Designing a minibinder against a Rotaria protein-histidine N-methyltransferase

Our target is a protein-histidine N-methyltransferase from Rotaria: MRLHEDAEHGRNKFDSYTSDLVPNVYEGGFKTWECSHDLVAYLSSIVSNFQEMTTVIELGCGSGLPGLELNKHRRFHVDFQDFNREVVEQTGKQLKSEEENYNNRMFFGDWGDLVNVIPSKHYDIILTSETIYNIGNYRKLVQLFDHCLKAQGVIYLAAKIYYFGVQGGVRQFEEFINKTGLFNIRVVRVIDANVKREILEIKRSTC

We start from this 66-residue minibinder: MEISDIRLTRLSEDMYALAFRVNGAYVAYIISESEVREILENSRNDEEFRRNLARLLRRLFRRYRR

Computed backbone of the complex, before any changes:
């Protein structure tokens, strides 16, 4: 019987591409991005605002630092998603198994396919960082937001206003998501750096 | 519901990731080492083990889709 899967599938083609200049190639590797750290710091300041049994998913989780930060608190039930299975499994290794029940789920693959398996209208919080560099994926990302976010849920998205070599960024994403009419968006944190970084709060439109 | 590509990957001494493909997408659940051991102990061969694992997956998937 084999209880272990070899980790070489899918990663061999992407090992030579490690920059944010190459969209959709090795984007969810084991690197920790600055925007993930920004999001961790922001979440730490608002953790007490959330009630018991708060459901969370981190999309494009990478190292999973924002989701893992919330998972430290018993009030949160945190799921993780990334395009690469190996990335999500490595994040899973960071979970502590002191509980009798393991309630963390992991999803992997393309956002467009994940509407078929991620629960509809299930999450109180969606976390995502460094996921808006490729405008070609905006429709899939927003469709997934709309699919899985509860009516009163909130999305926290951390990103750069500009990504060198590609056309994505905060202003481009704001323009896209505003045209959908599905969500309201506001900046809740600005981080001054060589390339400015922002944290966006996104909620369903009330109408 | 069609389930394929069932994989079990050890995450730690106490945890496994039980992954599968369903509805064209991939899901993994974290399950305990003791759950895996119980299924192994209640299975007489590899085919029975895989069948029992698939039954657990179907239960978990239905539970979390509600």
């Amino acid at each position: 019987m084999r209880l272990h899967e070899d980790a070489e599938h899918g990663r061999n083609k992407f090992d030579s591409y490690t920059s944010d200049l190459v969209p959709n190639v090795y984007e969810g590797g084991f690197k920790t991005w600055e925007c993930s750290h920004d999001l961790v710091a922001y979440l730490s300041s608002i953790v007490s605002n959330f009630q018991e049994m708060t459901t969370v998913i981190e999309l494009g989780c990478g190292s999973g630092l924002p989701g893992l930060e919330l998972n430290k608190h018993r009030r949160f039930h945190v799921d993780f998603q990334d395009f690469n299975r190996e990335v999500v499994e490595q994040t899973g290794k960071q979970l502590k198994s002191e509980e009798e029940n393991y309630n963390n789920r992991m999803f992997f693959g393309d956002w467009g396919d994940l509407v078929n398996v991620i629960p509809s209208k299930h999450y109180d919080i969606i976390l995502t960082s460094e996921t808006i560099y490729n405008i070609g994926n905006y429709r899939k990302l927003v469709q997934l937001f709309d699919h899985c976010l509860k009516a009163q849920g909130v999305i926290y998205l951390a990103a750069k206003i500009y990504y060198f070599g590609v056309q994505g960024g905060v202003r481009q994403f704001e323009e896209f998501i505003n045209k959908t009419g599905l969500f309201n968006i506001r900046v809740v944190r600005v981080i001054d750096a060589n390339v400015k970084r922002e944290i966006l709060e996104i909620k369903r439109s009330t109408c | 519901m069609e389930i394929s590509d069932i994989r079990l990957t050890r995450l730690s001494e106490d945890m496994y990731a039980l992954a599968f493909r369903v509805n064209g997408a991939y899901v993994a659940y974290i399950i305990s080492e003791s759950e895996v051991r119980e299924i192994l102990e209640n299975s007489r061969n590899d085919e029975e083990f895989r069948r029992n694992l698939a039954r657990l997956l179907r239960r978990l998937f239905r539970r979390y889709r509600r």

Every structure and every change in binding here is a computer prediction, not a measurement.

1. The first candidate is A25W/Y29D, and against the starting design it is predicted to bind far worse. Originally, binder Ala25 rests against target Asp113, Leu114 and Val117, while binder Tyr29 lies against target Arg105. The variant cannot be placed reliably, so its contacts are unknown. Tryptophan may crowd its site, or aspartate may lack the ring's packing surface.

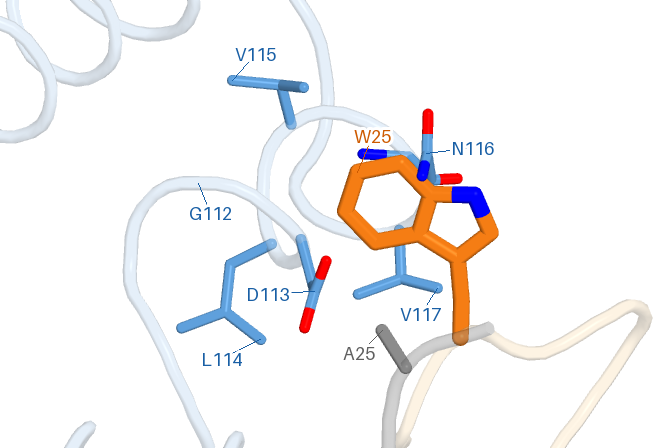
A25W laid onto the earlier pose, with the old side chain gray, the new one orange, and target residues including Asp113, Leu114 and Val117 blue. In every panel, a dashed line is a polar contact in that particular model; a bond that most other predictions lack is treated as absent in the text.

2. The Y26V/Y29D/Y64F change is predicted to hurt binding severely. In the starting design, still the current lead, binder Tyr26 meets target Phe108, and binder Tyr29 and Tyr64 both touch target Arg105. Again no trustworthy pose emerges. Y29D is common to both setbacks, which makes it a suspect without isolating it.

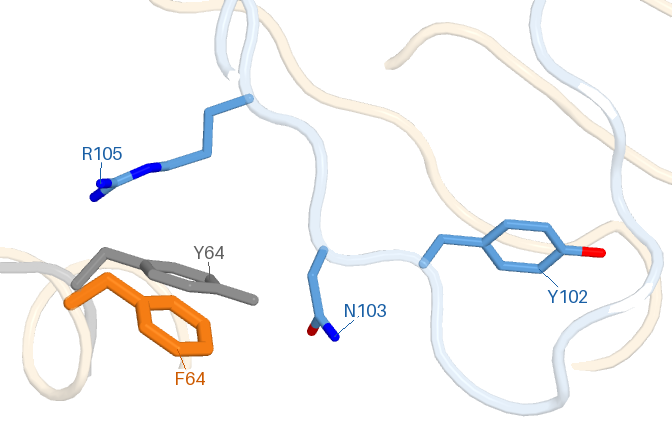
Y64F laid onto the earlier pose, beside target Tyr102, Asn103 and Arg105.

3. If the binder undergoes F61W/Y64F, its complex with the target is expected to form more readily. On the binder's second helix, Phe61 only grazes target Val117, whereas the larger tryptophan settles against it. Binder residue 64 loses its backbone hydrogen bond to target Arg105, but as phenylalanine it nestles among target Arg105, Phe107, Ile118, Pro119 and His122. The binder shifts, and its Thr9 lets go of target Glu89. Burying more nonpolar surface plausibly outweighs the losses, and both substitutions go forward in the current lead.

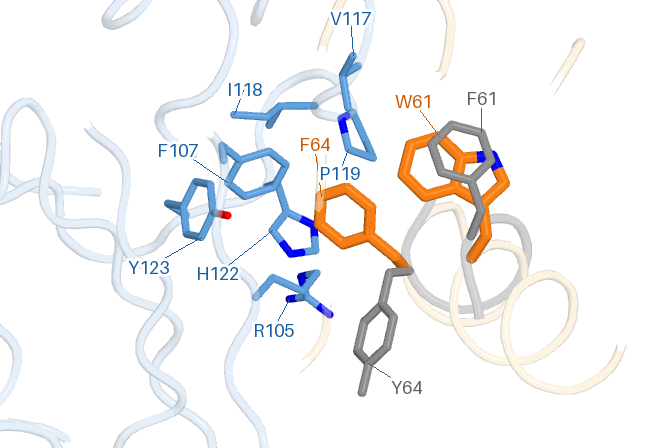
F61W/Y64F with target Arg105, Phe107, Val117, Ile118, Pro119 and His122.

4. Between the current lead and the Y26W variant, the better predicted binder is the lead. On the binder's third strand, either ring contacts target Phe108, and the backbone hydrogen bond there survives. However, the pose moves and binder Phe64 loses target Ile118, suggesting that the bulkier ring is accommodated at a cost elsewhere.

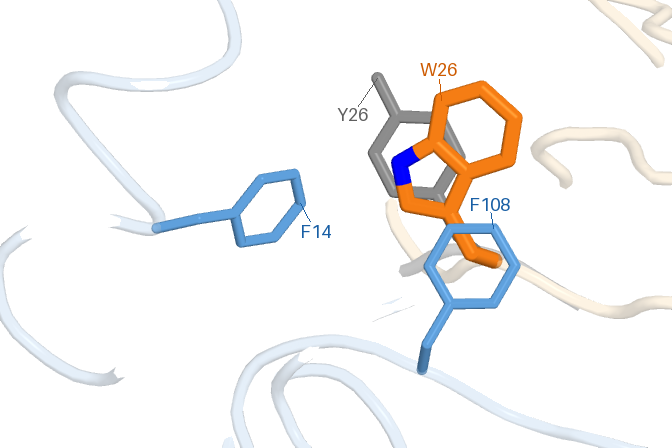
Y26W beside target Phe14 and Phe108.

5. For L8M/L11K/M15F versus the current lead, the prediction is far worse. In the lead, binder Leu8 touches target Leu3, binder Leu11 lies against target Glu89, Gly92 and Lys93, and binder Met15 reaches target Lys93, Leu95 and Tyr102. The variant has no dependable pose. A new lysine near target Lys93 could be repelled, though any of the substitutions might contribute.

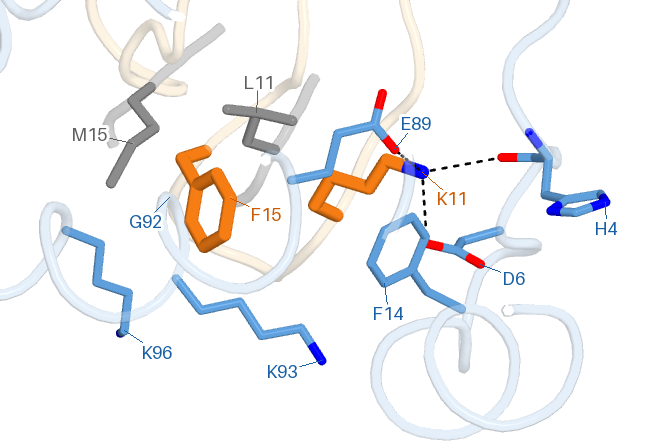
L11K/M15F with target Glu89, Gly92, Lys93 and Lys96.

6. The L11K/G24A/Y26F change greatly weakens predicted binding. In the lead, the binder's loop residue Gly24 just brushes target Asp113, and binder Tyr26 sits against target Phe108. The new contacts are too uncertain to read. With L11K recurring, we can tentatively infer that the target helix prefers leucine to a positive charge.

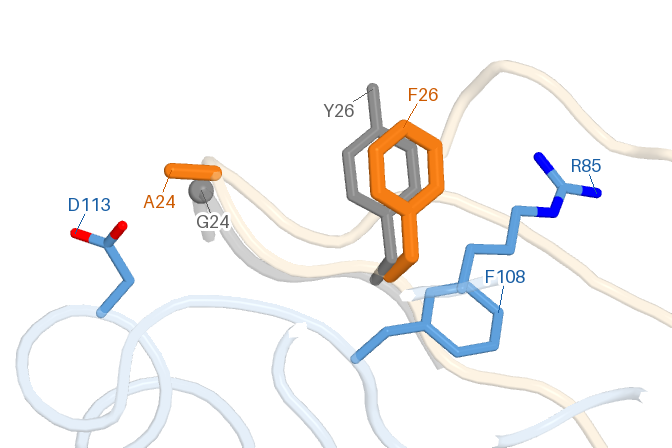
G24A/Y26F with target Arg85, Phe108 and Asp113.

7. With L8Q, the complex is predicted to form less readily. On the binder's first strand, Leu8 contacts target Leu3, while the polar glutamine meets target Phe14 in an altered pose. Contacts appear elsewhere, but binder Tyr26 loses its backbone hydrogen bond with target Phe108. Frayed strand pairing may explain the decline.

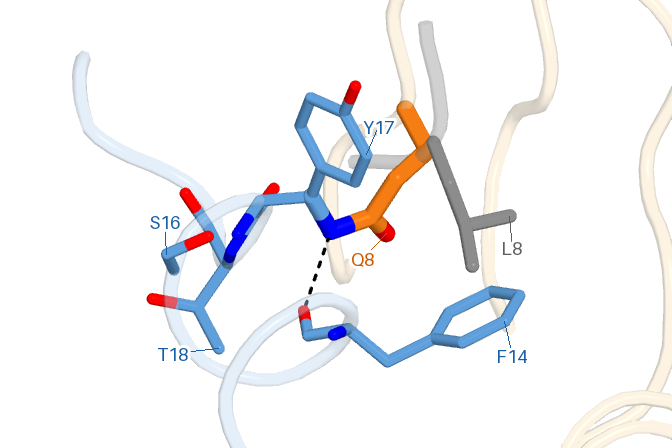
L8Q, with the old binder laid onto the new pose, near target Phe14, Ser16, Tyr17 and Thr18.

8. Of the current lead and R7Q/I30D/R65H, the lead is by far the better binder in the model. The candidate removes binder Arg7's like-charge encounter with target Arg85 and alters binder Arg65, which skims target Pro119, but it finds no convincing pose. Binder Ile30 normally pairs backbones with target Asn104 and tucks against target Leu95, Tyr102 and Met106. Putting a carboxylate in that greasy patch is the likeliest culprit.

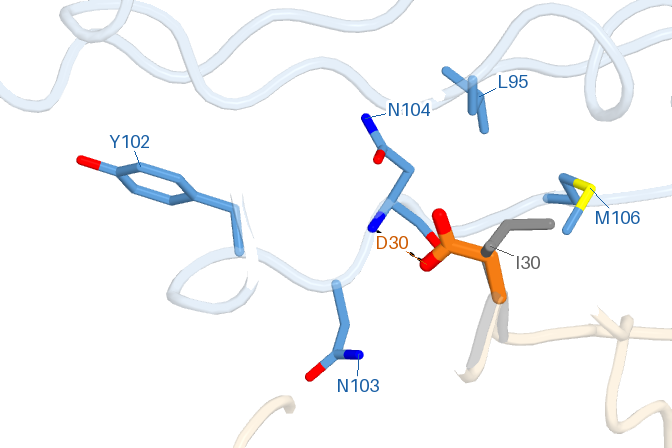
I30D among target Leu95, Tyr102, Asn104 and Met106.

9. R7Y/Y26V, compared with the current lead, is computed to be about equivalent. Binder Tyr7 replaces the repulsion from target Arg85 with a hydrogen bond and packing. Binder Val26 keeps both the backbone bond and the contact with target Phe108, so a ring seems dispensable there, although opposing effects could cancel. We keep the lead.

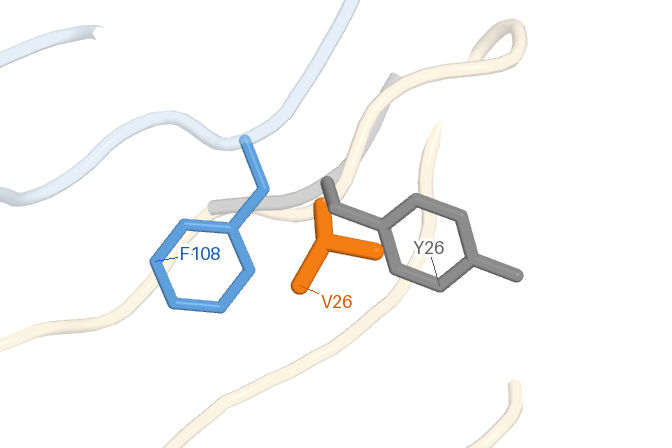
Y26V against target Phe108.

10. The I6V/L8M/F49A change is expected to hurt binding. Binder residue 6 has no lasting target contact in either form. Binder Leu8 and Phe49 both lean on target Leu3, and neither replacement does. The cost may come from losing this hydrophobic patch, or from smaller side chains loosening the binder's own fold.

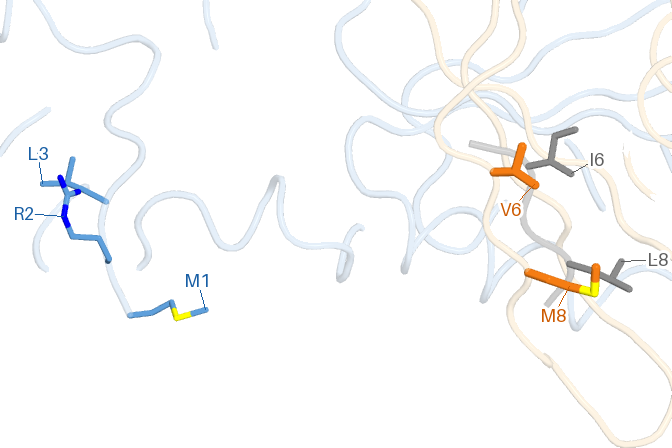
I6V/L8M with target Met1, Arg2 and Leu3.

11. If the binder takes on L8V/G24A/A28G, the modelled complex forms far less readily. Binder Val8 still reaches target Leu3, and binder Ala24 now rests on target Asp113. Binder Gly28 retains the backbone bond to target Met106 but loses alanine's packing there. As the pose shifts, binder Asn23 also parts from target Asn116. Glycine may destabilize the strand, or alanine may strain the loop, but we cannot separate these effects.

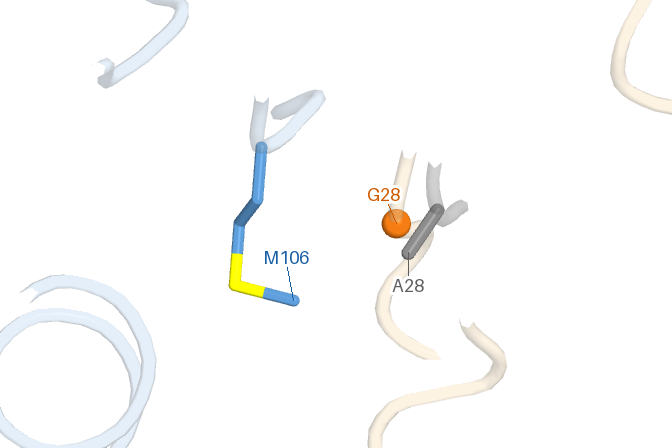
A28G beside target Met106.

12. Between the current lead and M15N, the variant is predicted to be much the better binder. On the binder's second strand, methionine lies against target Lys93, Leu95 and Tyr102. Asparagine instead hydrogen-bonds to the backbone of target Gly92 and Leu95, probably satisfying exposed groups at the end of a helix. The binder repositions, and its Tyr29, Ile30 and Glu35 all engage target Asn103. This lone substitution earns the credit and joins the current lead.

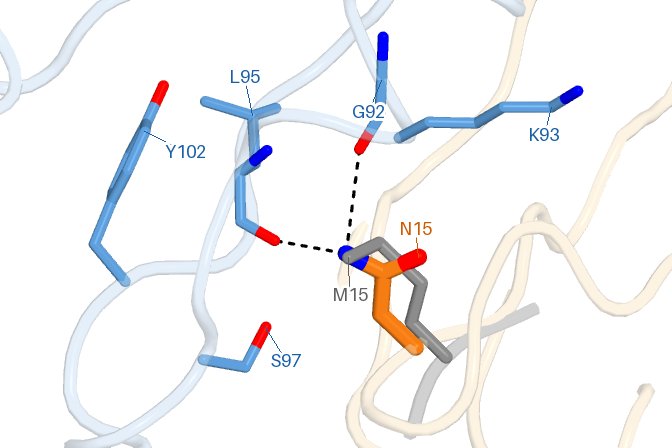
M15N with target Gly92, Lys93, Leu95 and Tyr102.

13. D14Q/E35Q/D46K versus the current lead comes out better in the prediction. Binder residue 14 still scarcely reaches target Lys96, binder residue 35 keeps its hydrogen bond to target Asn103, and binder residue 46 makes no persistent contact. The contacts do not explain the gain, though each substitution removes a negative charge, so longer-range electrostatics may matter. All three are carried forward.

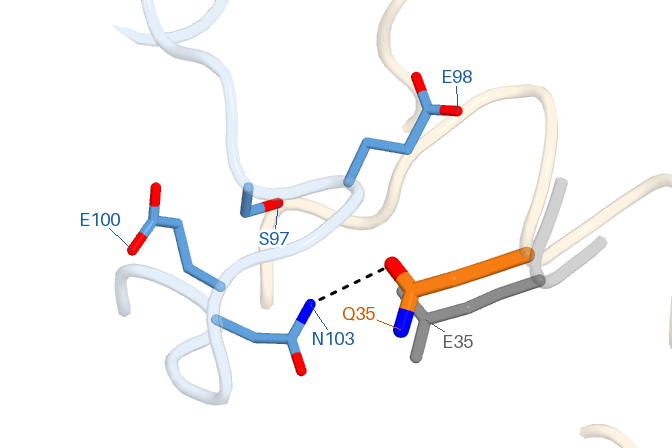
E35Q near target Ser97, Glu98, Glu100 and Asn103.

14. The Q14D change is roughly neutral for predicted binding. Restoring aspartate to this binder loop gives only glancing contact with target Lys96 and Ser97, much as glutamine has with the former. The previous gain therefore probably comes from E35Q, D46K or both. The current lead keeps Gln14.

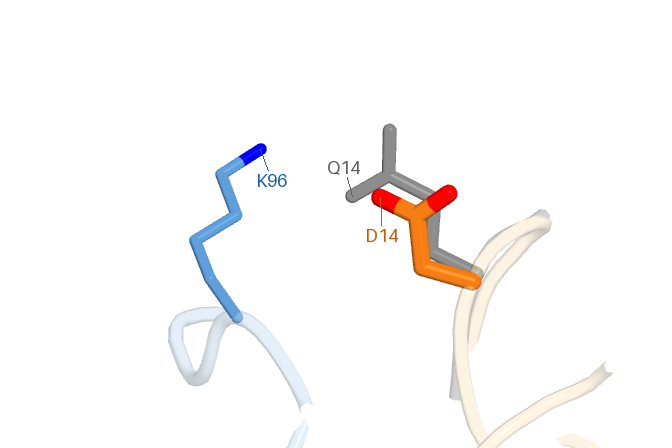
Q14D beside target Lys96.

15. With A25V/S34R/I39V, the complex is expected to form about as readily as before. Binder Val25 adds target Asp113 to alanine's contact with target Val117. Positions 34 and 39, on the binder's first helix, have no stable target contact before or after. The extra packing brings no evident benefit, and the current lead stands.

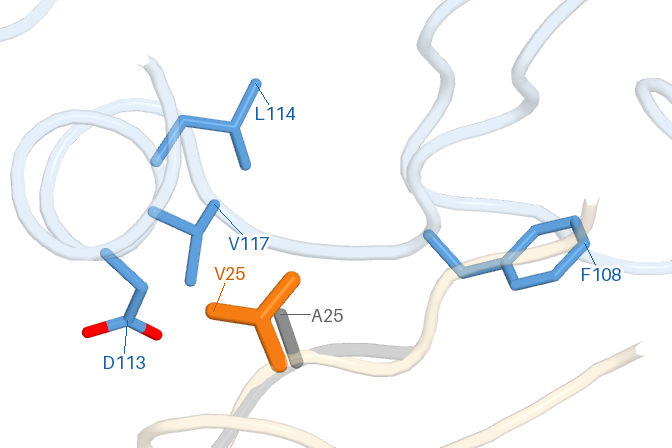
A25V with target Phe108, Asp113, Leu114 and Val117.

16. Of the current lead and G24R/A25V, neither is clearly the better predicted binder. Binder Arg24 lies against target Asp113, which glycine does not steadily touch, and binder Val25 extends from target Val117 to Asp113 and Leu114. Meanwhile, binder Asn23 loses its hydrogen bond to target Asn116, and binder Leu60 leaves target Asn103. Gains and losses may balance, and the lead is unchanged.

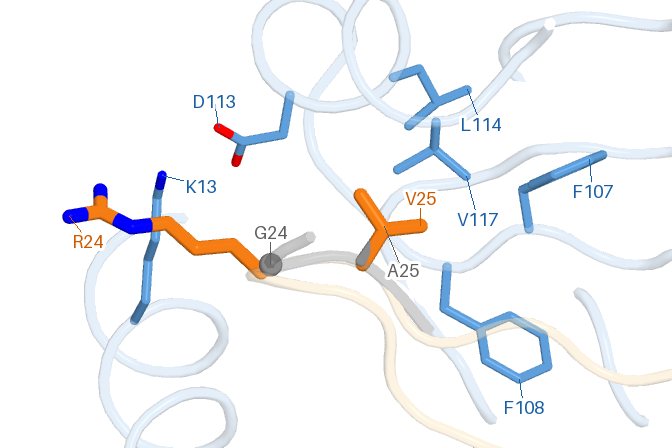
G24R/A25V, with the old binder laid onto the new pose, near target Asp113, Leu114 and Val117.

The best design overall is candidate 13, which carries D14Q/M15N/E35Q/D46K/F61W/Y64F and is predicted to bind far better than the start, with a confidently modelled interface: MEISDIRLTRLSEQNYALAFRVNGAYVAYIISESQVREILENSRNKEEFRRNLARLLRRLWRRFRR

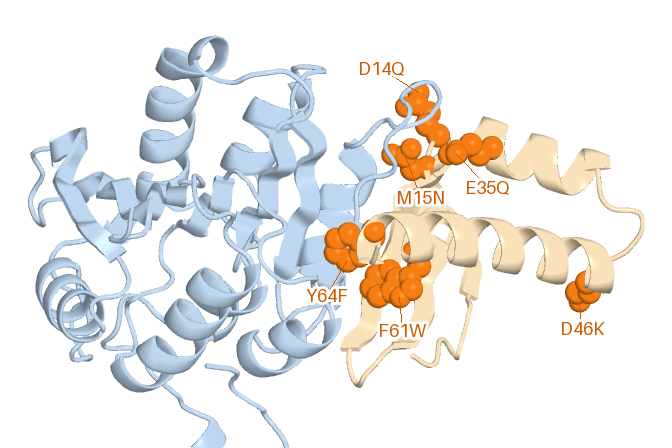
The final complex, with the target pale blue, the binder pale orange, and side chains that differ from the start as orange spheres.

So what does this target want? The predictions favor a binder strand whose residues 26, 28 and 30 pair backbones with target Phe108, Met106 and Asn104. Along that strand they favor tyrosine or perhaps valine at 26, alanine at 28, tyrosine at 29 and hydrophobic isoleucine at 30, with alanine or valine at 25.

Around the strand, they favor binder Leu11 against the target helix and, most clearly, a short amide at binder position 15 to bond with the backbone of target Gly92 and Leu95. Binder Asn23 and Gln35 supply hydrogen bonds to target Asn116 and Asn103. The binder's aromatic pair, Trp61 and Phe64, covers the patch around target Phe107, Val117, Ile118 and Pro119.

The predictions disfavor tryptophan at binder position 26 and glutamine at 8. Less certainly, because these substitutions come in groups, they argue against lysine at 11, aspartate at 29 or 30, tryptophan at 25, and stripping back the side chains at 28 or 49.